The target was the HPt domain-containing protein from Pseudorhodoferax sp. Leaf274.

Here is its sequence: MPVSFSLGLYRCVRDPALYMRLLMRFLTTRLTMPQDIHRLWSQGEQEEARRVVHSAISSLGTIGALPLADVARALHVAMSSDPAGVPAQLDAFTREHALAVAAIRQYVERQG

And here is the starting binder, a nanobody, numbered sequentially along its chain: QVQLVETGGGLVQAGGSLRLSCATSGFTSSTLITGWYRQAPGKERELVASILRDGTLFYADSVKGRFTISRDNAKNTISLEMNSLKPDDTAVYYCNIDEEDNEYYGNWGQGTQVTVSS

Structure prediction before any mutation:
């Protein structure tokens, strides 16, 4: 499951309105994240690309997007210690991000 | 801190209409989400309708086709037109704004009471 909504709701102190705001904030601020990371990395702005990935990891865990959080951590590590592996990790991140976006849109539309 | 004042609530018969208004201190390029929420007695607060910065709209399934959210940037207001009201719509209604640098925790106003009688 790309997102555990029960876990995310639990971590938001079982406040459905707060949880919905966090999910909508994800859709507003993280929607283009894979494209932004790819652009920064391909343009040689590798430190900024790494910072963007790092900035998201905690919030992904909080909303329950655990597979995406896992690949974000793996991507962040690769950016630091295995640059040759970054393209593969970015592909994995892009796939999990698409799955998380789709699941979150569906959840917000059904709960909203 | 953003100031939010909800008005327009009242007592209405089932099938009736109300228009809620939310006066805000303003919208900026940092405004990410604007929305209406409601809380019925003994229930958790829930999303009713929202507008994302890119114009995307979300409505709760229970209000789709009956409620319309809108935002007037010139008047700094958020509105909720409520038609075909049902007793189940009885609640205190709140507006809220999410800013880019804002806290994630609820800074809720007093809200406006909507009561729908059968």
């Amino acid at each position: 499951m790309p997102v555990s909504f029960s876990l995310g709701l639990y971590r938001c102190v079982r406040d459905p309105a707060l949880y919905m705001r966090l999910l909508m904030r994800f859709l507003t601020t993280r929607l283009t994240m894979p494209q932004d990371i790819h652009r920064l990395w391909s343009q040689g702005e590798q430190e900024e690309a790494r910072r963007v990935v790092h900035s998201a990891i905690s919030s992904l865990g909080t909303i329950g997007a655990l597979p995406l959080a896992d690949v974000a951590r793996a991507l962040h590590v690769a950016m630091s210690s295995d640059p040759a592996g970054v393209p593969a990790q970015l592909d994995a991140f892009t796939r999990e991000h698409a799955l998380a976006v789709a699941a979150i849109r569906q959840y917000v539309e059904r709960q909203g | 801190q953003v100031q939010l004042v909800e008005t327009g609530g009242g007592l209405v018969q089932a099938g009736g209409s109300l228009r809620l208004s939310c006066a805000t201190s303003g919208f900026t390029s940092s405004t990410l989400i604007t929305g209406w929420y409601r809380q019925a007695p003994g229930k958790e607060r829930e999303l009713v309708a929202s507008i994302l910065r890119d114009g995307t709209l979300f409505y709760a399934d229970s209000v789709k086709g009956r409620f319309t959210i809108s935002r007037d940037n010139a008047k700094n207001t958020i509105s909720l037109e409520m038609n075909s009201l049902k007793p189940d719509d009885t609640a205190v209604y709140y507006c809220n704004i999410d800013e880019e640098d804002n806290e994630y925790y609820g800074n809720w106003g007093q809200g406006t009471q909507v009561t729908v009688s059968s």

All the structures and binding outcomes that follow were predicted by computer rather than measured.

Round one made two swaps in the binder, S50G+E100W. S50, in CDR2, had rested against the target's M24, and E100, in CDR3, had a backbone hydrogen bond to the target's R25. The variant was predicted to bind far more weakly than the starting design. No reliable bound arrangement emerged, so we can only guess whether the flexible glycine, the bulky tryptophan or both were responsible.

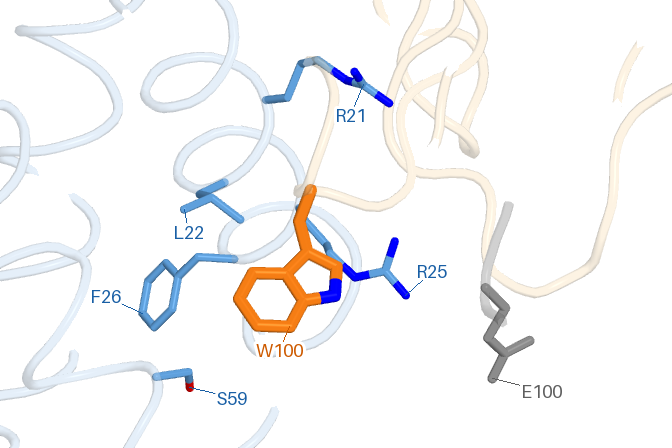
E100W overlaid on the earlier pose, with the old side chain gray, the new one orange, and target residues including R21, L22 and R25 blue. Here and below, any dashes link polar atoms that lie close in one sampled model; some don't hold up in repeat predictions, and the text doesn't count them.

Round two tried L32Y in CDR1, where leucine lay against R25, T28 and T29 on a target helix. With this swap, computed affinity fell sharply. The tyrosine's contacts could not be established, but its larger ring may not have fitted so close to the helix.

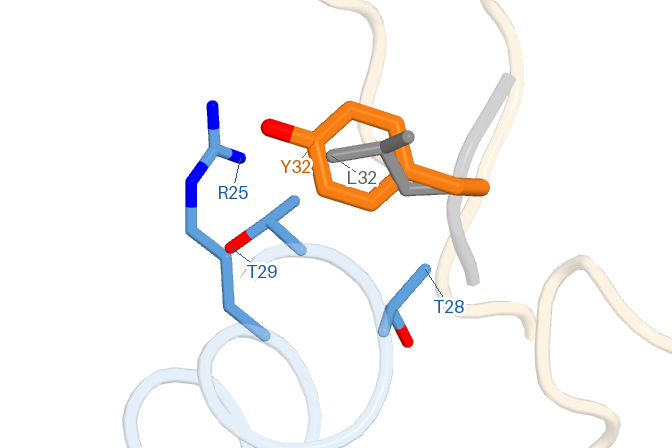
L32Y overlaid on the earlier pose, beside target residues R25, T28 and T29.

Round three was Y59W+D98N. The binder's Y59 had only grazed the target's E109 and G112, while D98 formed a salt bridge with the target's R21. The pair's predicted affinity trailed far behind the starting design's, and its placement was uncertain. Neutralizing the aspartate would remove the salt bridge, which is a plausible cause, though the tryptophan may also have mattered.

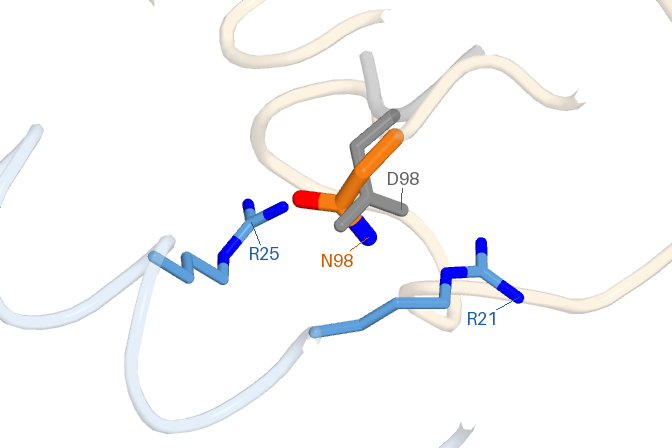
D98N overlaid on the earlier pose, with target residues R21 and R25.

Round four brought Y104E+G106S in CDR3. Y104 had leaned on the target's L22 and R25, and G106 had brushed its R21. Here, predicted affinity improved, and this became the best design so far, with both swaps carried forward. E104 only skimmed R21 and S106 had no steady partner, but the binder's Y105 now lay against R21, made a backbone hydrogen bond to it, and hydrogen-bonded to R25. The pair may therefore have helped by letting a neighbor settle onto the two arginines.

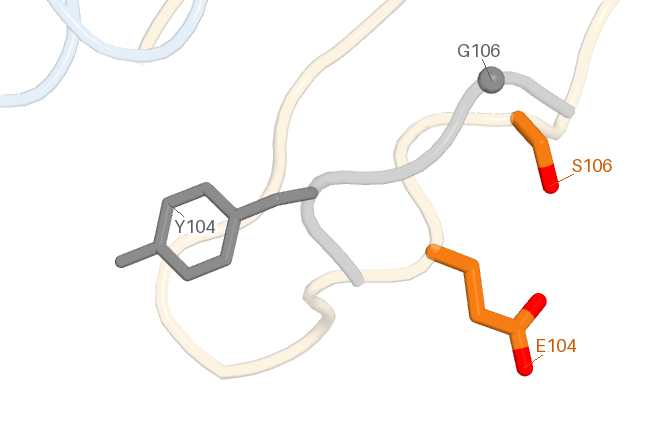
Y104E+G106S, with the old binder overlaid on the new pose.

Round five tested R53H+D98R. The binder's R53 had touched the target's T28, and D98 still paired with its R21. This variant was expected to bind far more weakly than the best design so far. It could not be placed with confidence. An arginine facing R21 would probably turn attraction into repulsion, although we cannot separate that from the histidine's effect.

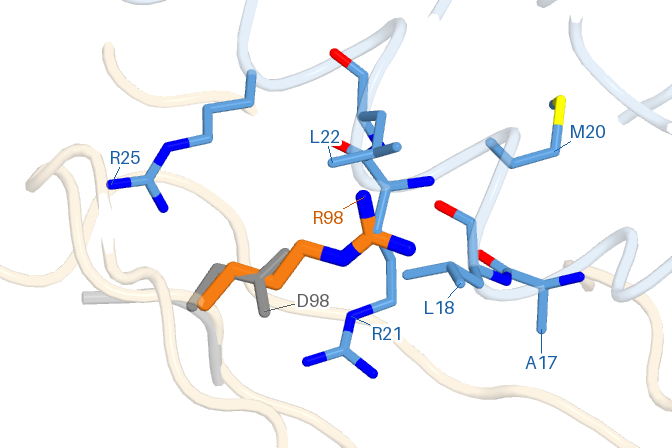
D98R overlaid on the earlier pose, with target residues including R21 and R25.

Round six made L32G, at the leucine lying across the target's R25, T28 and T29. With glycine there, modelled affinity dropped steeply, and no clear complex formed. Removing the side chain presumably took away useful nonpolar contact and may have loosened CDR1.

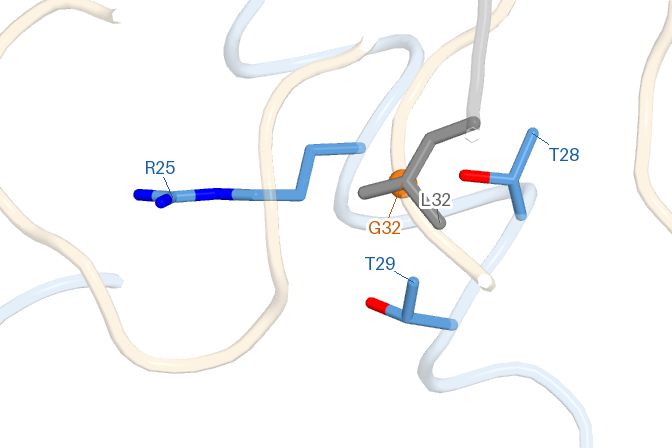
L32G beside target residues R25, T28 and T29.

Round seven combined S50F+D98E, changing the serine against the target's M24 and the aspartate bridged to its R21. The pair's computed affinity fell far short of the best design so far. There were no trustworthy contacts to inspect. Both side chains had grown, so either might have crowded the helix, even with the negative charge preserved.

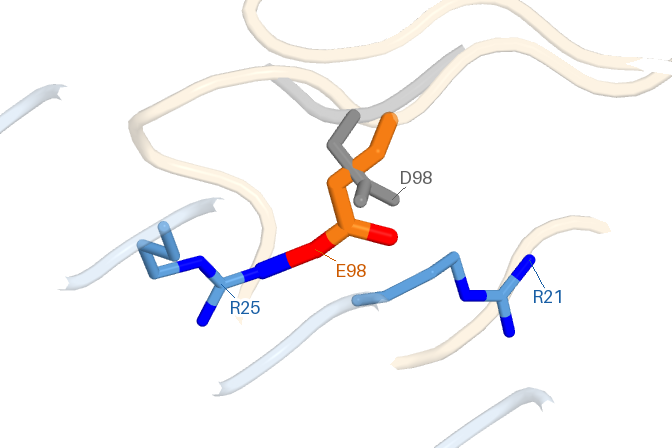
D98E with target residues R21 and R25.

Round eight tried Y59H in CDR2, where tyrosine had lightly met the target's E109 and G112. The verdict was higher predicted affinity, and H59 joined the best design so far. Histidine merely grazed G112, while the target's T28 traded contact with the binder's L32 for contact with its L52. Those small shifts did not clearly explain the gain.

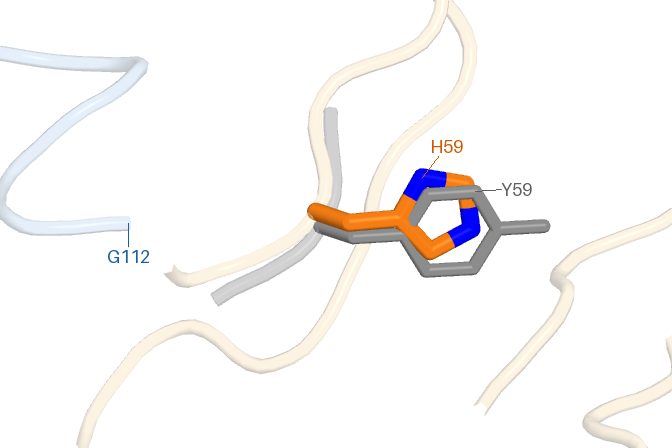
Y59H near target residue G112.

Round nine was E100G+E103D. Both binder glutamates had engaged the target's R25, E100 through a backbone hydrogen bond and E103 through close contact and a salt bridge. The variant was predicted to bind much more weakly than the best design so far, and its position was unresolved. Glycine may have made the loop too mobile, or the shorter acid may have struggled to reach R25.

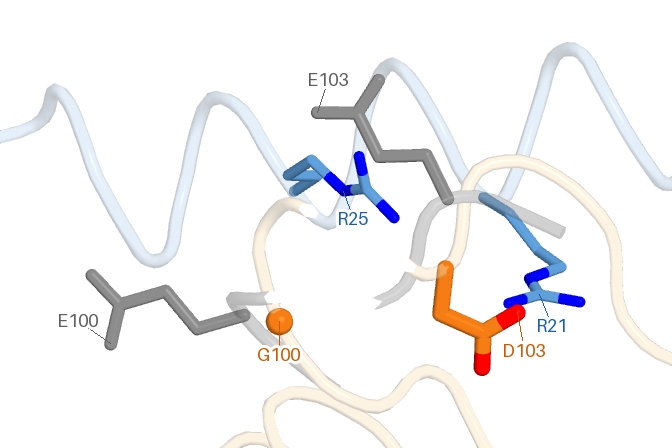
E100G+E103D with target residues R21 and R25.

Round ten made F58S in CDR2, where the ring had spanned the target's M24, L27, V108 and E109. With serine in its place, expected affinity plunged. No dependable pose remained, probably because a small polar side chain could not cover this largely hydrophobic patch.

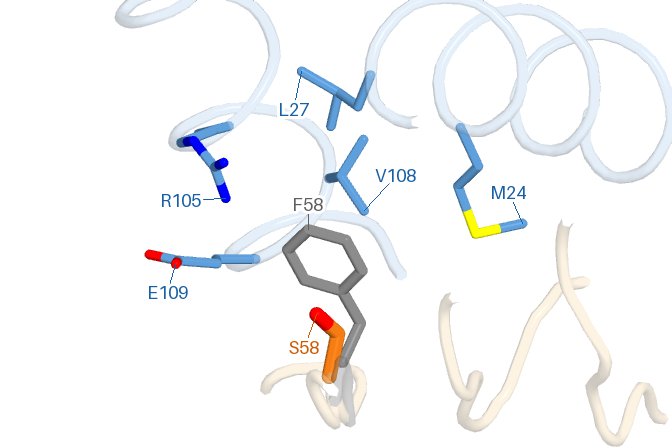
F58S overlaid on the earlier pose, with target residues including M24, L27 and V108.

Round eleven tested N96D, at a CDR3 asparagine resting against the target's R21. Its predicted affinity trailed that of the best design so far. The aspartate did form a salt bridge with R21, but among other rearrangements, the binder's Y37 lost contact with that arginine, and its R45 lost a backbone hydrogen bond to the target's A17. The new charge pair apparently did not repay what it disturbed.

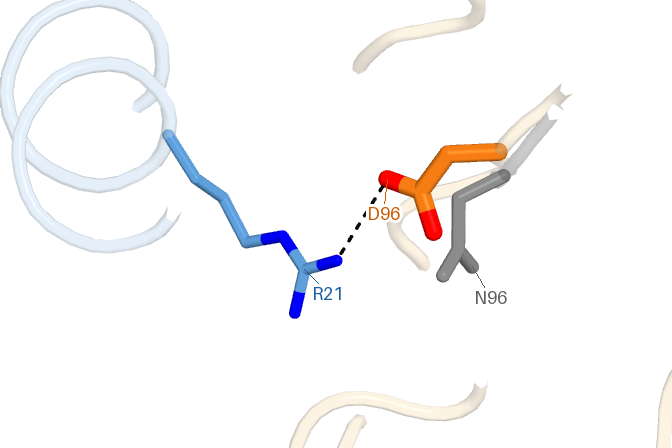
N96D beside target residue R21.

Round twelve tried N102L, at a CDR3 residue just within reach of the target's R25. The result was greatly diminished computed affinity. Leucine still only brushed R25, and the target's T28 passed from the binder's L52 back to L32. These contacts did not account for so large a loss.

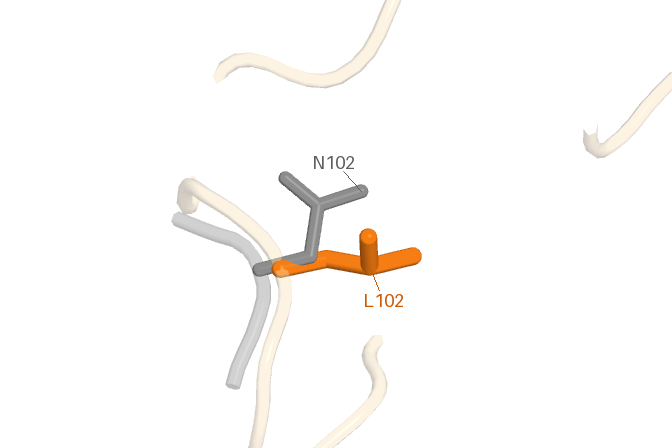
A close-up of N102L in the binder.

Round thirteen returned to L32Y, now in a design whose leucine touched the target's R25 and T29. The variant was predicted to bind far more weakly than the best design so far. Once again it had no convincing placement, suggesting that the intervening swaps had made no room for the ring.

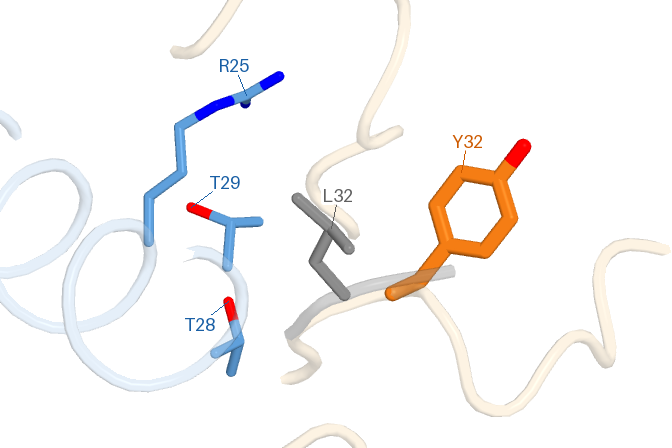
L32Y superimposed on the earlier pose, with target residues R25, T28 and T29.

Round fourteen made N96E, at the asparagine beside the target's R21. With glutamate there, modelled affinity sank a long way, and the binding geometry became uncertain. Since both acids had lost ground, this spot seemed to prefer a neutral residue, with the longer acid perhaps adding crowding.

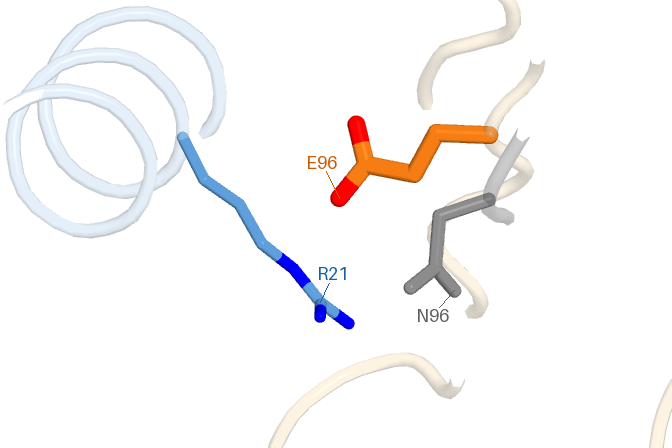
N96E beside target residue R21.

Round fifteen took D98E alone, at the aspartate paired with the target's R21. Its expected affinity lay far below that of the best design so far, with no credible complex to examine. One extra methylene was enough, which suggests that the salt bridge depended on reach as well as charge.

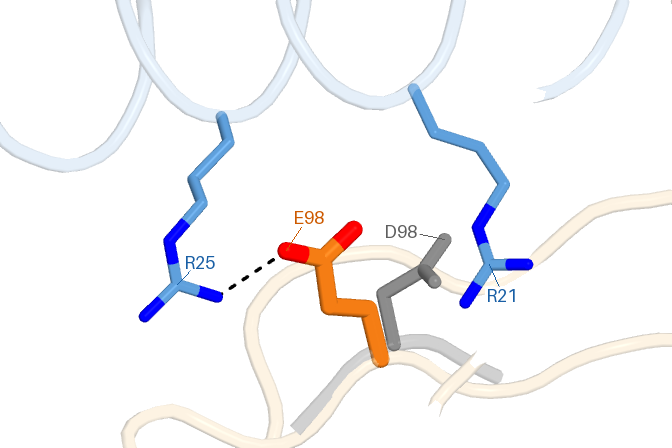
D98E near target residues R21 and R25.

Round sixteen tried F58I, at the ring covering the target's M24, L27, V108 and E109. Predicted affinity improved, and I58 was carried into the best design so far. Isoleucine kept only the V108 contact. Elsewhere, the binder's R53 gained a hydrogen bond to the backbone of the target's T28, while the binder's A60 lost its backbone bond to the target's G112. Taken with the serine result, this suggested that the position needed hydrophobic character, and that something smaller than a ring let CDR2 sit more comfortably.

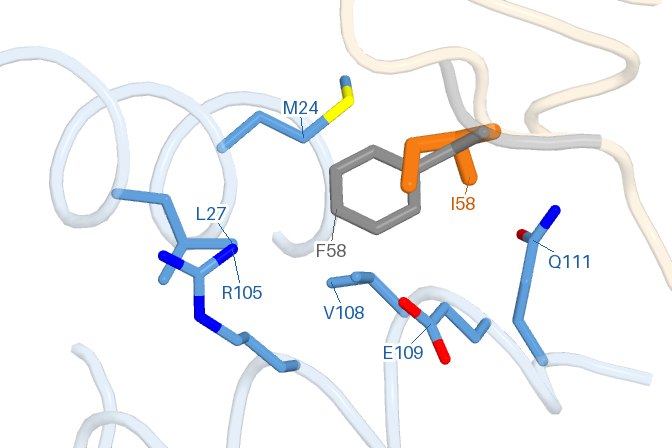
F58I with target residues including M24, L27, V108 and E109.

Round seventeen made L32R, where leucine again touched the target's R25, T28 and T29. This variant was expected to bind much more weakly than the best design so far. The arginine found no lasting partner, and the pose shifted. New contacts appeared, but the binder's I33 left the target's M24 and R25, and its Y37 left A17. A long, positive side chain was probably unwelcome beside R25.

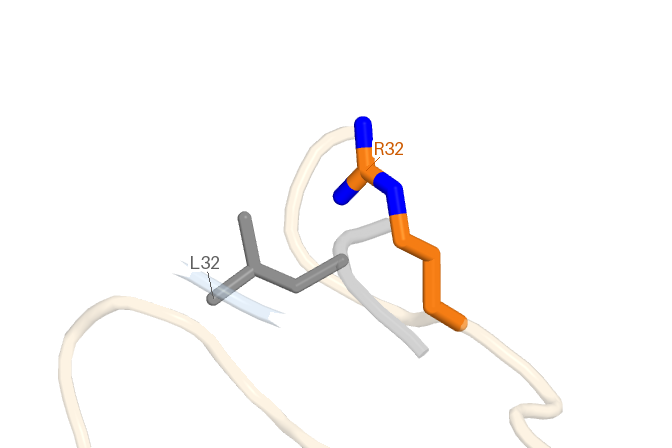
L32R, with the old binder overlaid on the new pose.

Round eighteen was N102D+Y105E. The binder's N102 had a backbone hydrogen bond to the target's R25, while Y105 covered the target's L18, R21 and L22 and hydrogen-bonded to both arginines. The outcome was a large loss of predicted affinity. D102 hardly reached R25, and E105 sat near the target's like-charged D15. The binder's D98 and S106 gained polar links to the arginines, but its N96 and W108 lost contact with R21. Losing the ring and adding repulsion may explain the drop, though neither swap was tested alone.

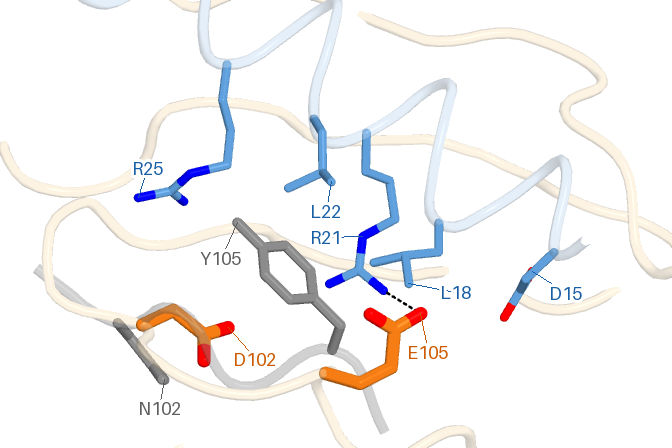
N102D+Y105E with target residues D15, L18, R21, L22 and R25.

The best design overall thus carried F58I+Y59H+Y104E+G106S. It was predicted to bind far better than the starting nanobody, with moderate confidence in its interface.

Here is its sequence: QVQLVETGGGLVQAGGSLRLSCATSGFTSSTLITGWYRQAPGKERELVASILRDGTLIHADSVKGRFTISRDNAKNTISLEMNSLKPDDTAVYYCNIDEEDNEEYSNWGQGTQVTVSS

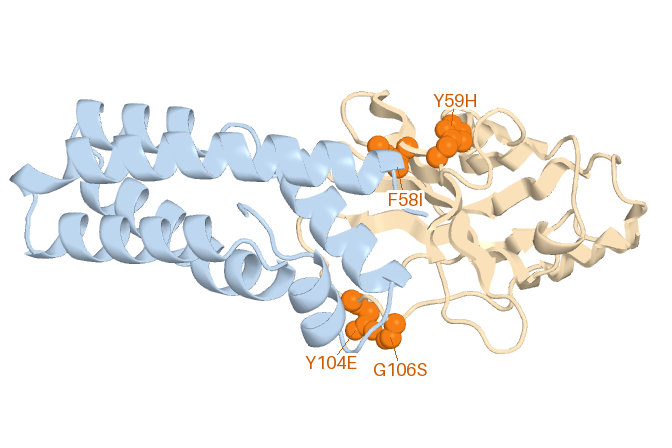
The final complex, with the target pale blue, the binder pale orange and the changed side chains as orange spheres.

So what did this target want from a binder? Around its R21 and R25, the predictions favored a precisely fitted CDR3: a short acid at 98, a neutral asparagine at 96, backbone hydrogen bonds from 99, 100 and 102, and a tyrosine at 105 that also covered the target's L18 and L22. They favored medium-sized aliphatic side chains at binder positions 32 and 58, with leucine against the target's R25, T28 and T29, and isoleucine against its V108. The binder's I33, L47, S50 and L52 gathered around the target's M24. At the margins, histidine at 59 and the pairing of glutamate at 104 with serine at 106 were preferred, apparently for indirect reasons.

The predictions argued against tyrosine, glycine or arginine at binder position 32, serine at 58, leucine at 102, an acid at 96 and a longer acid at 98. Even against this arginine-rich helix, they favored negative charge only where it suited the surrounding contacts.